# Substitutions in a minibinder for a uracil-DNA glycosylase-like protein

Target, a uracil-DNA glycosylase-like domain-containing protein from Pseudomonadota (possibly one domain of it): MNLEKFEAELKDLVGKPFHDRPFVCDGSPLDCQVFIVGINAASKMKEDFWDFWRPGYGFDKQAWYRAYLNSRTKTSRTRTAMQIVMDEAISMNGNARFIETNIYSIPTARERMLKREQMSTQVFDFLLETIKPKILLVHGAKPNRYLQKNGYGNSRVIETPHFVRISHEFARARGREIAQALAGA

Starting binder, 70 residues: HHHSPADRALAAELKREIAYVKEEIEFLRSILENIGGILSQPIQNDIPDDINELQSLLDEYEDELEKAES

Backbone model:
Amino acid sequence: MNLEKFEAELKDLVGKPFHDRPFVCDGSPLDCQVFIVGINAASKMKEDFWDFWRPGYGFDKQAWYRAYLNSRTKTSRTRTAMQIVMDEAISMNGNARFIETNIYSIPTARERMLKREQMSTQVFDFLLETIKPKILLVHGAKPNRYLQKNGYGNSRVIETPHFVRISHEFARARGREIAQALAGA
Amino acid sequence: HHHSPADRALAAELKREIAYVKEEIEFLRSILENIGGILSQPIQNDIPDDINELQSLLDEYEDELEKAES
């Protein structure tokens, strides 16, 4: 799989209009070793996923993060926890590359309006099967149950409580655990 | 199905946590309803994000409670 094929297959999965938020990463998702996996996205964004996609590069996380912050006064509890995990892991292993994703690509507010058969895991399943990350950091009971039922290949699973519930020290400890797992392969 | 003492203790804890989370959500919704029109746009976006994340936690707790009581 190369980035051009990845882009084409992702476009076939993500319909139009692009209300789905399949993932956040910097650059090529094919180079990421770690997924941070929740149940579905919570934050509302005006911009489309593809507004941050750069052909030949991948996803422009810096542009995405600026847009996220421009519409808010603070990061959400989940965003804050994820940033702490990633910052700690990167401080110990500068090569650590992350995808932030969810089992369902549709935001939480829209999930409550959808019937069960309208909720799709196709994008997450595509990411997991294509990228085959070394590590899955899974936050919350629902995404954990999904992975136990549907499989995760040879990835190492690190289970955490829902990120709304964790302390900053707990998040830092998970970042150190990820860095150690990547280093000790 | 009969439930263990551990399941009953978990159910009791979940009921307390559910009540707390519901109160927090109701409070945030009342802020939006009563004074949302005078809040700046970034603050108005902060509150829905918080509500959505708490609702996700609430949904998880309600699923766990159903399992503990079933």
């Amino acid at each position: 799989m190369n980035l051009e094929k990845f882009e084409a297959e992702l476009k076939d999965l993500v319909g139009k209009p692009f209300h789905d938020r399949p993932f956040v990463c910097d650059g090529s998702p094919l180079d990421c070793q770690v997924f941070i996996v929740g149940i579905n996205a919570a934050s509302k964004m005006k911009e489309d996923f593809w507004d941050f996609w750069r052909p030949g590069y991948g996803f422009d996380k810096q542009a995405w993060y600026r847009a996220y912050l421009n519409s808010r006064t603070k990061t959400s509890r989940t965003r804050t926890a994820m940033q702490i995990v990633m910052d700690e892991a990167i401080s110990m292993n500068g090569n650590a590359r992350f995808i932030e994703t969810n089992i369902y690509s549709i935001p939480t507010a829209r999930e409550r309006m959808l019937k069960r058969e309208q909720m799709s895991t196709q994008v997450f399943d595509f990411l997991l099967e294509t990228i085959k990350p070394k590590i899955l950091l899974v936050h919350g009971a629902k995404p954990n149950r999904y992975l136990q039922k549907n499989g995760y290949g040879n990835s190492r699973v690190i289970e955490t409580p829902h990120f709304v519930r964790i302390s900053h020290e707990f998040a830092r400890a998970r970042g150190r655990e990820i860095a150690q797992a990547l280093a000790g392969a | 199905h009969h439930h263990s003492p551990a399941d009953r203790a978990l159910a009791a804890e979940l009921k307390r946590e559910i009540a707390y989370v519901k109160e927090e959500i109701e409070f945030l919704r009342s802020i939006l309803e009563n004074i949302g029109g005078i809040l700046s746009q970034p603050i108005q976006n902060d509150i829905p994000d918080d509500i959505n994340e708490l609702q996700s936690l609430l949904d998880e707790y309600e699923d766990e409670l159903e399992k503990a009581e079933s």

The binder lays its second helix across a site made of loops and helical segments, which includes the target's positively charged Arg72, Lys74, Arg77, Lys142, Arg145 and Arg165. All structures and outcomes here are model predictions, not experimental findings. Each design is made from, and compared with, the best so far, called the parent.

## 1. E53H

Binder Glu53 hydrogen-bonds to target Ser76 and to both the side chain and backbone of Thr78. What does E53H do to binding?

Result: It greatly impairs predicted binding. No reliable complex emerges, perhaps because a largely neutral ring cannot reproduce the carboxylate's hydrogen bonds.

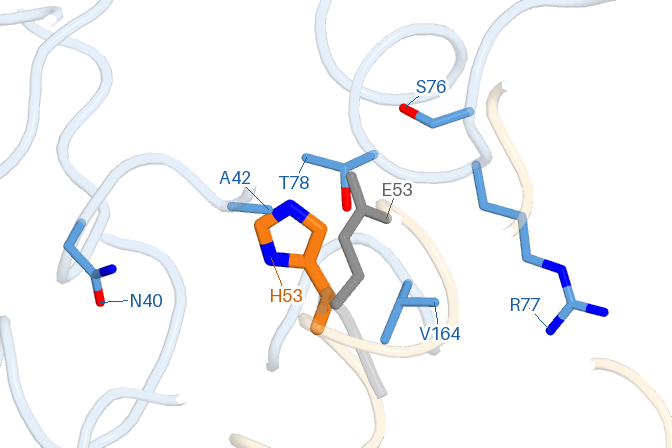
E53H, with the old side chain gray, the new one orange and target residues, including Ser76, Arg77 and Thr78, blue. Throughout, dashed lines are the polar contacts of just the one model drawn; the text counts only contacts that most of the models share.

## 2. D46S+E53T

Binder Asp46 hydrogen-bonds to target Thr73 and rests against Lys74, while binder Glu53 engages target Ser76 and Thr78. What happens with D46S+E53T?

Result: Predicted binding gets much weaker, and the binder's placement becomes uncertain. Short hydroxyl side chains may lack the necessary charge or reach, but either substitution could be responsible.

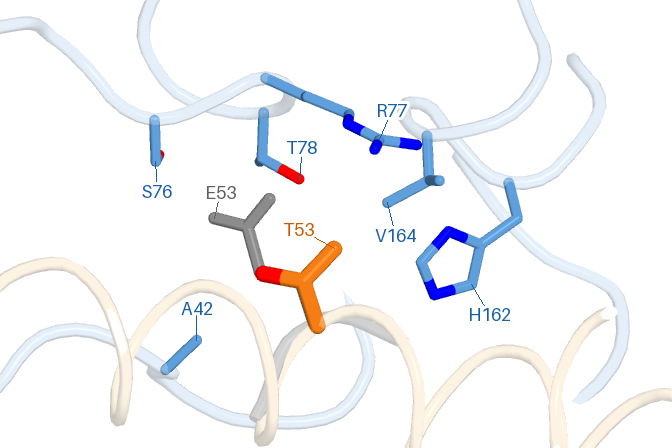
E53T laid onto the parent's pose, near target Ser76, Arg77 and Thr78.

## 3. E53W

E53W puts a bulky indole where binder Glu53 meets target Ser76 and Thr78. How should it rank against the parent?

Result: Far below it in predicted binding. The model finds no convincing fit, plausibly because tryptophan crowds the site and cannot accept glutamate's hydrogen bonds.

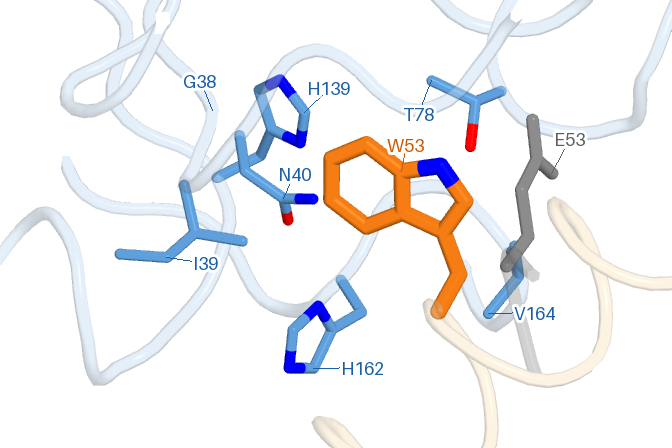
E53W among target Ile39, Asn40, Thr78 and His162.

## 4. E53M

E53M roughly preserves the length and flexibility with which binder Glu53 reaches target Ser76 and Thr78. What does it do to binding?

Result: It severely impairs modelled binding, leaving no dependable arrangement. Reach alone appears insufficient without the carboxylate.

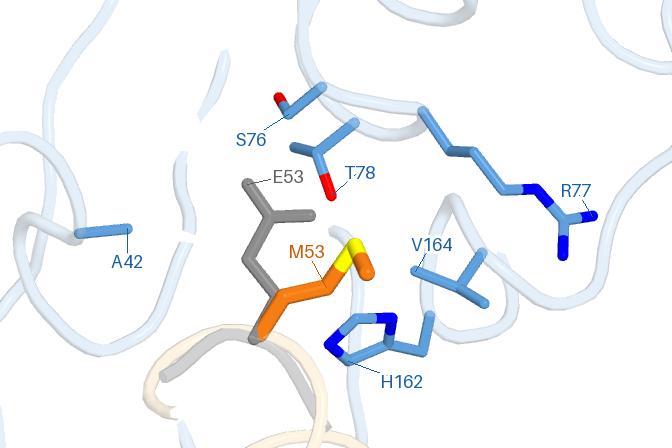
E53M beside target Ser76, Thr78 and Val164.

## 5. L57F

Binder Leu57 nestles against target His162 and Arg165. What happens if we go with L57F?

Result: Binding is expected to weaken sharply. The binder cannot be placed with confidence. Both side chains are hydrophobic, so the ring's size or shape is the likely problem.

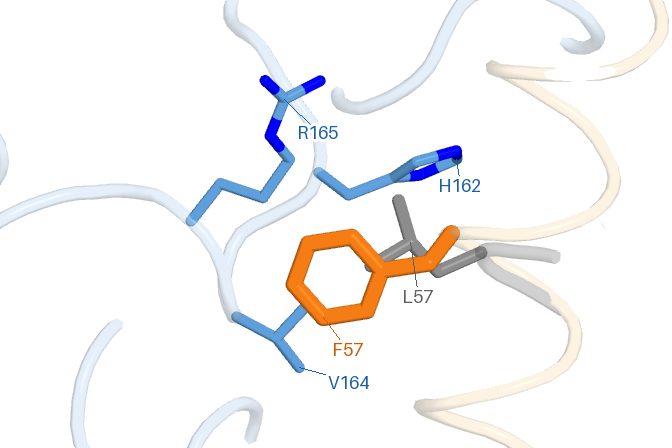
L57F with target His162, Val164 and Arg165.

## 6. D49W+S56L

Binder Asp49 touches target Ser43 and forms a salt bridge with Arg72; binder Ser56 hydrogen-bonds to target His162. Where should D49W+S56L rank?

Result: Far below the parent in predicted binding, without a trustworthy pose. Trading a salt bridge for a bulky ring may be costly, though the two substitutions cannot be judged separately.

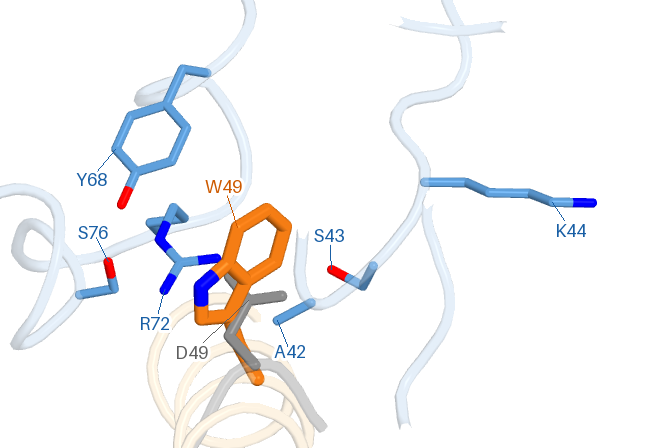
D49W near target Ser43, Tyr68 and Arg72.

## 7. E60R+K67R

Binder Glu60 lies against target Gly140, Ala141 and His162, hydrogen-bonding to the Ala141 backbone. Binder Lys67 touches the like-charged target Arg145. How does E60R+K67R affect binding?

Result: It strongly impairs predicted binding, and the complex is poorly defined. Arginine cannot accept a backbone hydrogen bond at position 60 and retains the positive charge at 67; either substitution might contribute.

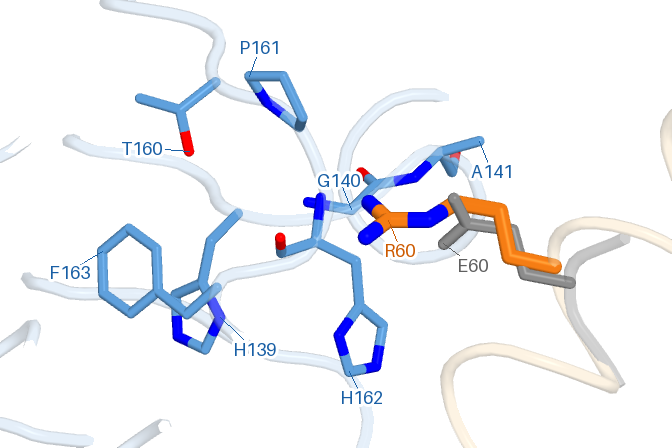
E60R laid onto the parent's pose, by target Gly140, Ala141 and His162.

## 8. E53L

E53L places a branched hydrocarbon where binder Glu53 hydrogen-bonds to target Ser76 and Thr78. What happens to binding?

Result: It gets far weaker in the model, with no credible docking. Like methionine, leucine probably leaves the target's hydrogen-bond donors without a partner.

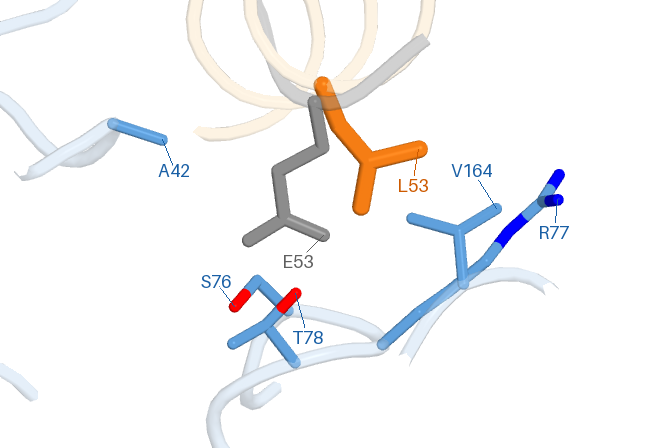
E53L laid onto the parent's pose, facing target Ser76, Arg77 and Thr78.

## 9. R29E+N52P

Binder Arg29, on the first helix, has no consistent target contact. Binder Asn52, on the second, touches target Ala42 and hydrogen-bonds to its backbone. How should R29E+N52P rank?

Result: Below the parent in predicted binding. Binder Glu29 also finds no steady partner, while Pro52 loses the hydrogen bond and only grazes target Ala42. Proline may also distort the helix, although an effect of the charge reversal cannot be excluded.

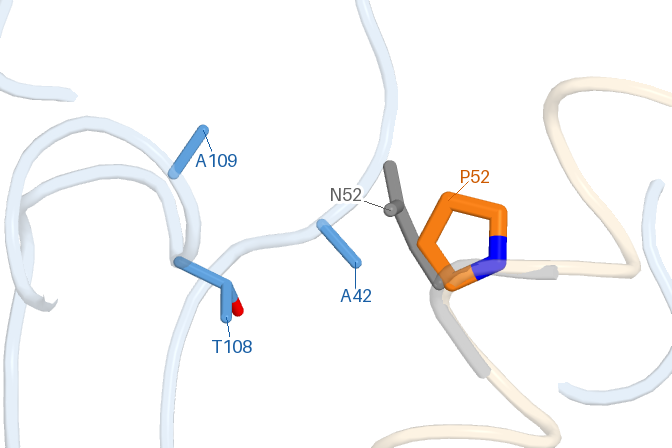
N52P with target Ala42, Thr108 and Ala109.

## 10. S56F

The binder's small Ser56 hydrogen-bonds to target His162. What does S56F do to binding?

Result: It enhances predicted binding, and this design becomes the parent. Binder Phe56 settles against target Ile39, Ala42, His162 and Val164, probably burying enough nonpolar surface to repay the lost hydrogen bond.

Elsewhere, binder Asp59 gains a salt bridge with target Lys142. The binder loses Glu24's salt bridge to target Arg77, Leu57's contact with target His162 and Glu53's hydrogen bond to target Ser76, which Glu53 now simply touches.

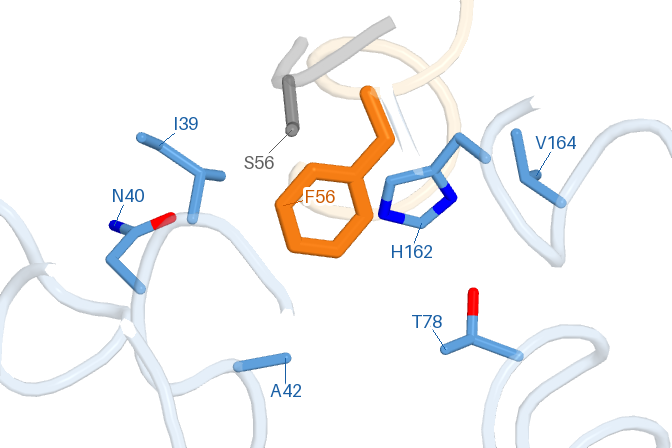
S56F among target Ile39, Ala42, His162 and Val164.

## 11. P42K+E64D

Binder Pro42 rests on target Arg72, and in this parent binder Glu64 forms a salt bridge with target Arg165. What happens with P42K+E64D?

Result: Predicted binding improves, and both substitutions join S56F in the new parent. Binder Lys42 lies along target Ser71, Arg72 and Thr73. Binder Asp64 keeps the bridge to target Arg165, while binder Leu57 loses contact with that arginine. Broader packing or the shorter acid could explain the gain; neither is tested alone.

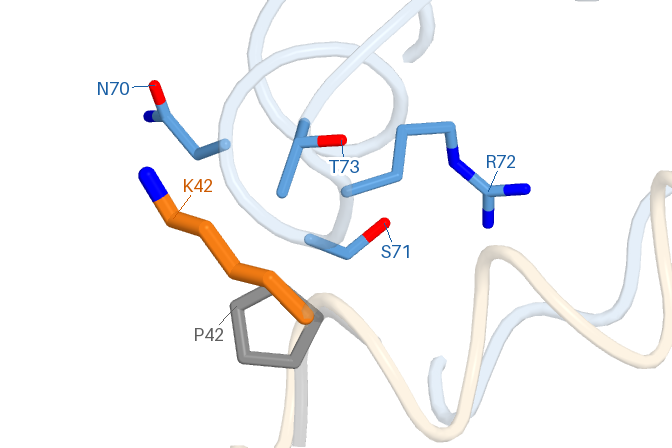
P42K alongside target Ser71, Arg72 and Thr73.

## 12. L10R

Binder Leu10, on the first helix, makes no lasting contact with the target. Where should L10R rank?

Result: About level with the parent in predicted binding, so it is not carried forward. Binder Arg10 approaches target Arg165, but solvent may screen their repulsion at the interface's edge.

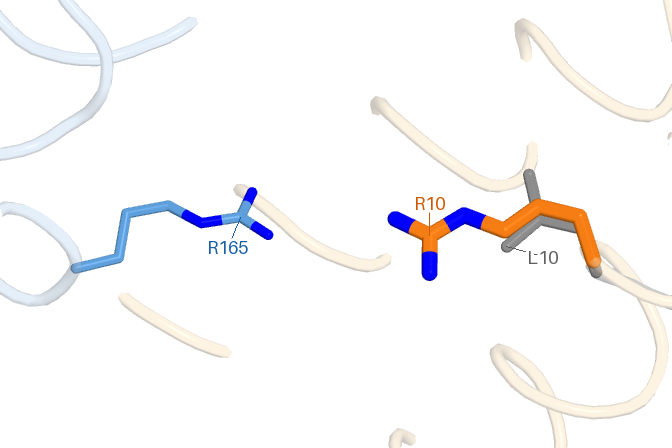
L10R with target Arg165.

## 13. D50K+E60V

Binder Asp50 forms a salt bridge with target Lys74. Binder Glu60 now touches target Gly140, His162 and Arg165 and hydrogen-bonds to the backbone of Ala141 and His162. What does D50K+E60V do to binding?

Result: It greatly impairs computed binding, leaving the pose unresolved. Lysine would face a like charge, and valine's side chain cannot hydrogen-bond; either could account for the drop.

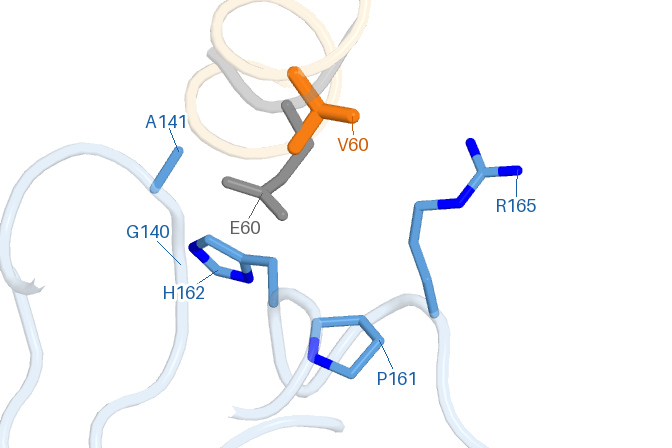
E60V near target Gly140, Ala141 and His162.

## 14. E53D+F56S

Binder Glu53 now touches target Ser76, Thr78 and Val164, hydrogen-bonding to the Thr78 side chain and the backbone of Arg77 and Thr78. Binder Phe56 covers target Ile39, Ala42, His162 and Val164. What happens with E53D+F56S?

Result: Predicted binding gets much weaker. Binder Asp53 still bonds to the target's Arg77 backbone and Thr78 side chain, but loses the Thr78 backbone bond and the packing against Ser76 and Thr78. Binder Ser56 reaches only target His162. Undoing S56F probably costs something, given design 10, and the shorter acid may add to it.

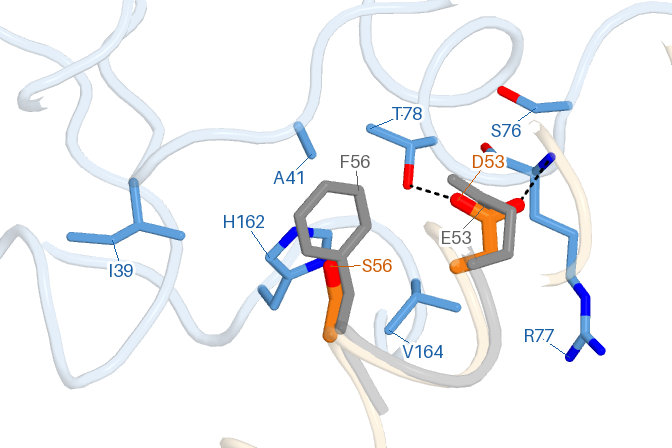
E53D+F56S with target Ile39, Arg77, Thr78 and His162.

## 15. E53K+D64I

Binder Glu53 hydrogen-bonds to target Arg77 and Thr78, and binder Asp64 pairs with target Arg165. How should E53K+D64I rank?

Result: Far below the parent in predicted binding, with no reliable placement. Lysine likely suits these hydrogen-bond donors poorly, and isoleucine cannot form a salt bridge. Their separate costs are unknown.

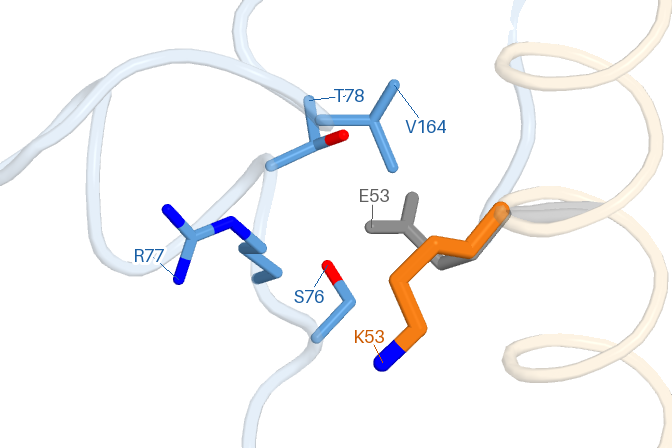
E53K laid onto the parent's pose, beside target Ser76, Arg77 and Thr78.

## 16. D46A

Binder Asp46 sits against target Thr73, hydrogen-bonding to its backbone and side chain. What does D46A do to binding?

Result: It severely impairs predicted binding. Binder Ala46 merely brushes target Lys74, and the binder shifts. Its Phe56 leaves target His162 and Val164 and meets Ala41. Renewed contacts from binder Glu24 to target Arg77 and binder Leu57 to target Arg165 do not compensate. The aspartate thus seems to hold the helix in register.

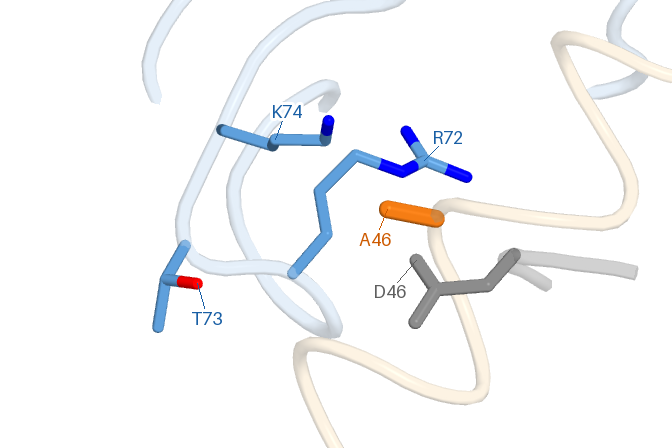
D46A with target Arg72, Thr73 and Lys74.

## 17. E53D+D59T

Binder Glu53 hydrogen-bonds to target Arg77 and Thr78, while binder Asp59 forms a salt bridge with target Lys142. What happens with E53D+D59T?

Result: Predicted binding gets weaker. Binder Asp53 again misses the target's Thr78 backbone, and binder Thr59 touches target Lys142 without a salt bridge. Binder Phe56 loses target Val164, binder Glu60 loses its bond to the target's His162 backbone, and binder Lys67 nears the like-charged target Arg145. Shorter reach, lost charge or both may loosen the fit.

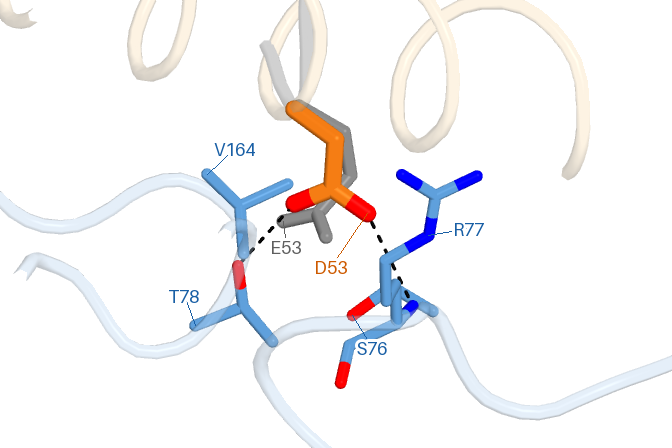
E53D with target Ser76, Arg77, Thr78 and Val164.

## What this target wants

The best design is design 11, S56F+P42K+E64D relative to the start. Its predicted binding is far better than the starting binder's, and its interface is modelled with confidence.

Final binder: HHHSPADRALAAELKREIAYVKEEIEFLRSILENIGGILSQKIQNDIPDDINELQFLLDEYEDDLEKAES

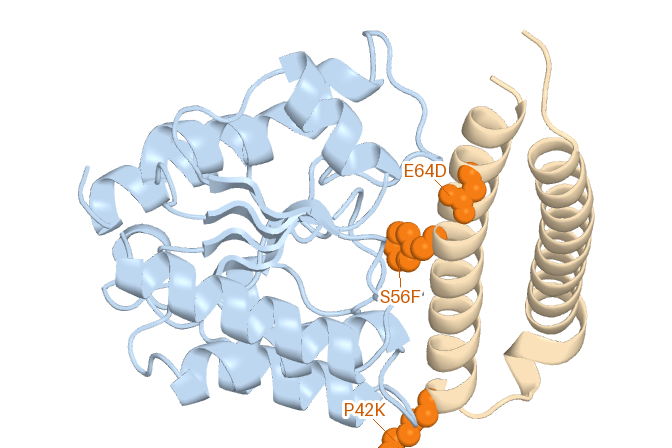
The final complex, with the target pale blue, the binder pale orange and side chains that differ from the start as orange spheres.

The predictions favor an acidic helix whose carboxylates reach the target's backbone. Binder Asp46, at target Thr73, and binder Glu53, at target Arg77 and Thr78, have the clearest support, from single substitutions. Binder Glu60 appears to do similar work at target Ala141 and His162, though it is only changed alongside other residues.

Among these acids, the predictions favor phenylalanine at binder position 56, against target Ile39, Ala42, His162 and Val164, but leucine over phenylalanine at binder position 57. Binder Lys42 and Asp64 are favored as a pair. Salt bridges line the modelled interface, joining binder Asp49, Asp50, Asp59, Asp63 and Asp64 to target Arg72, Lys74, Lys142, Arg145 and Arg165, respectively, although their individual worth is untested.

The predictions argue against replacing binder Asp46 or Glu53 and against an aromatic ring at 57. On the less direct evidence of paired substitutions, they also discourage bulk at 49, proline at 52, a shorter acid at 53 and positive charge at 50, 53 or 60.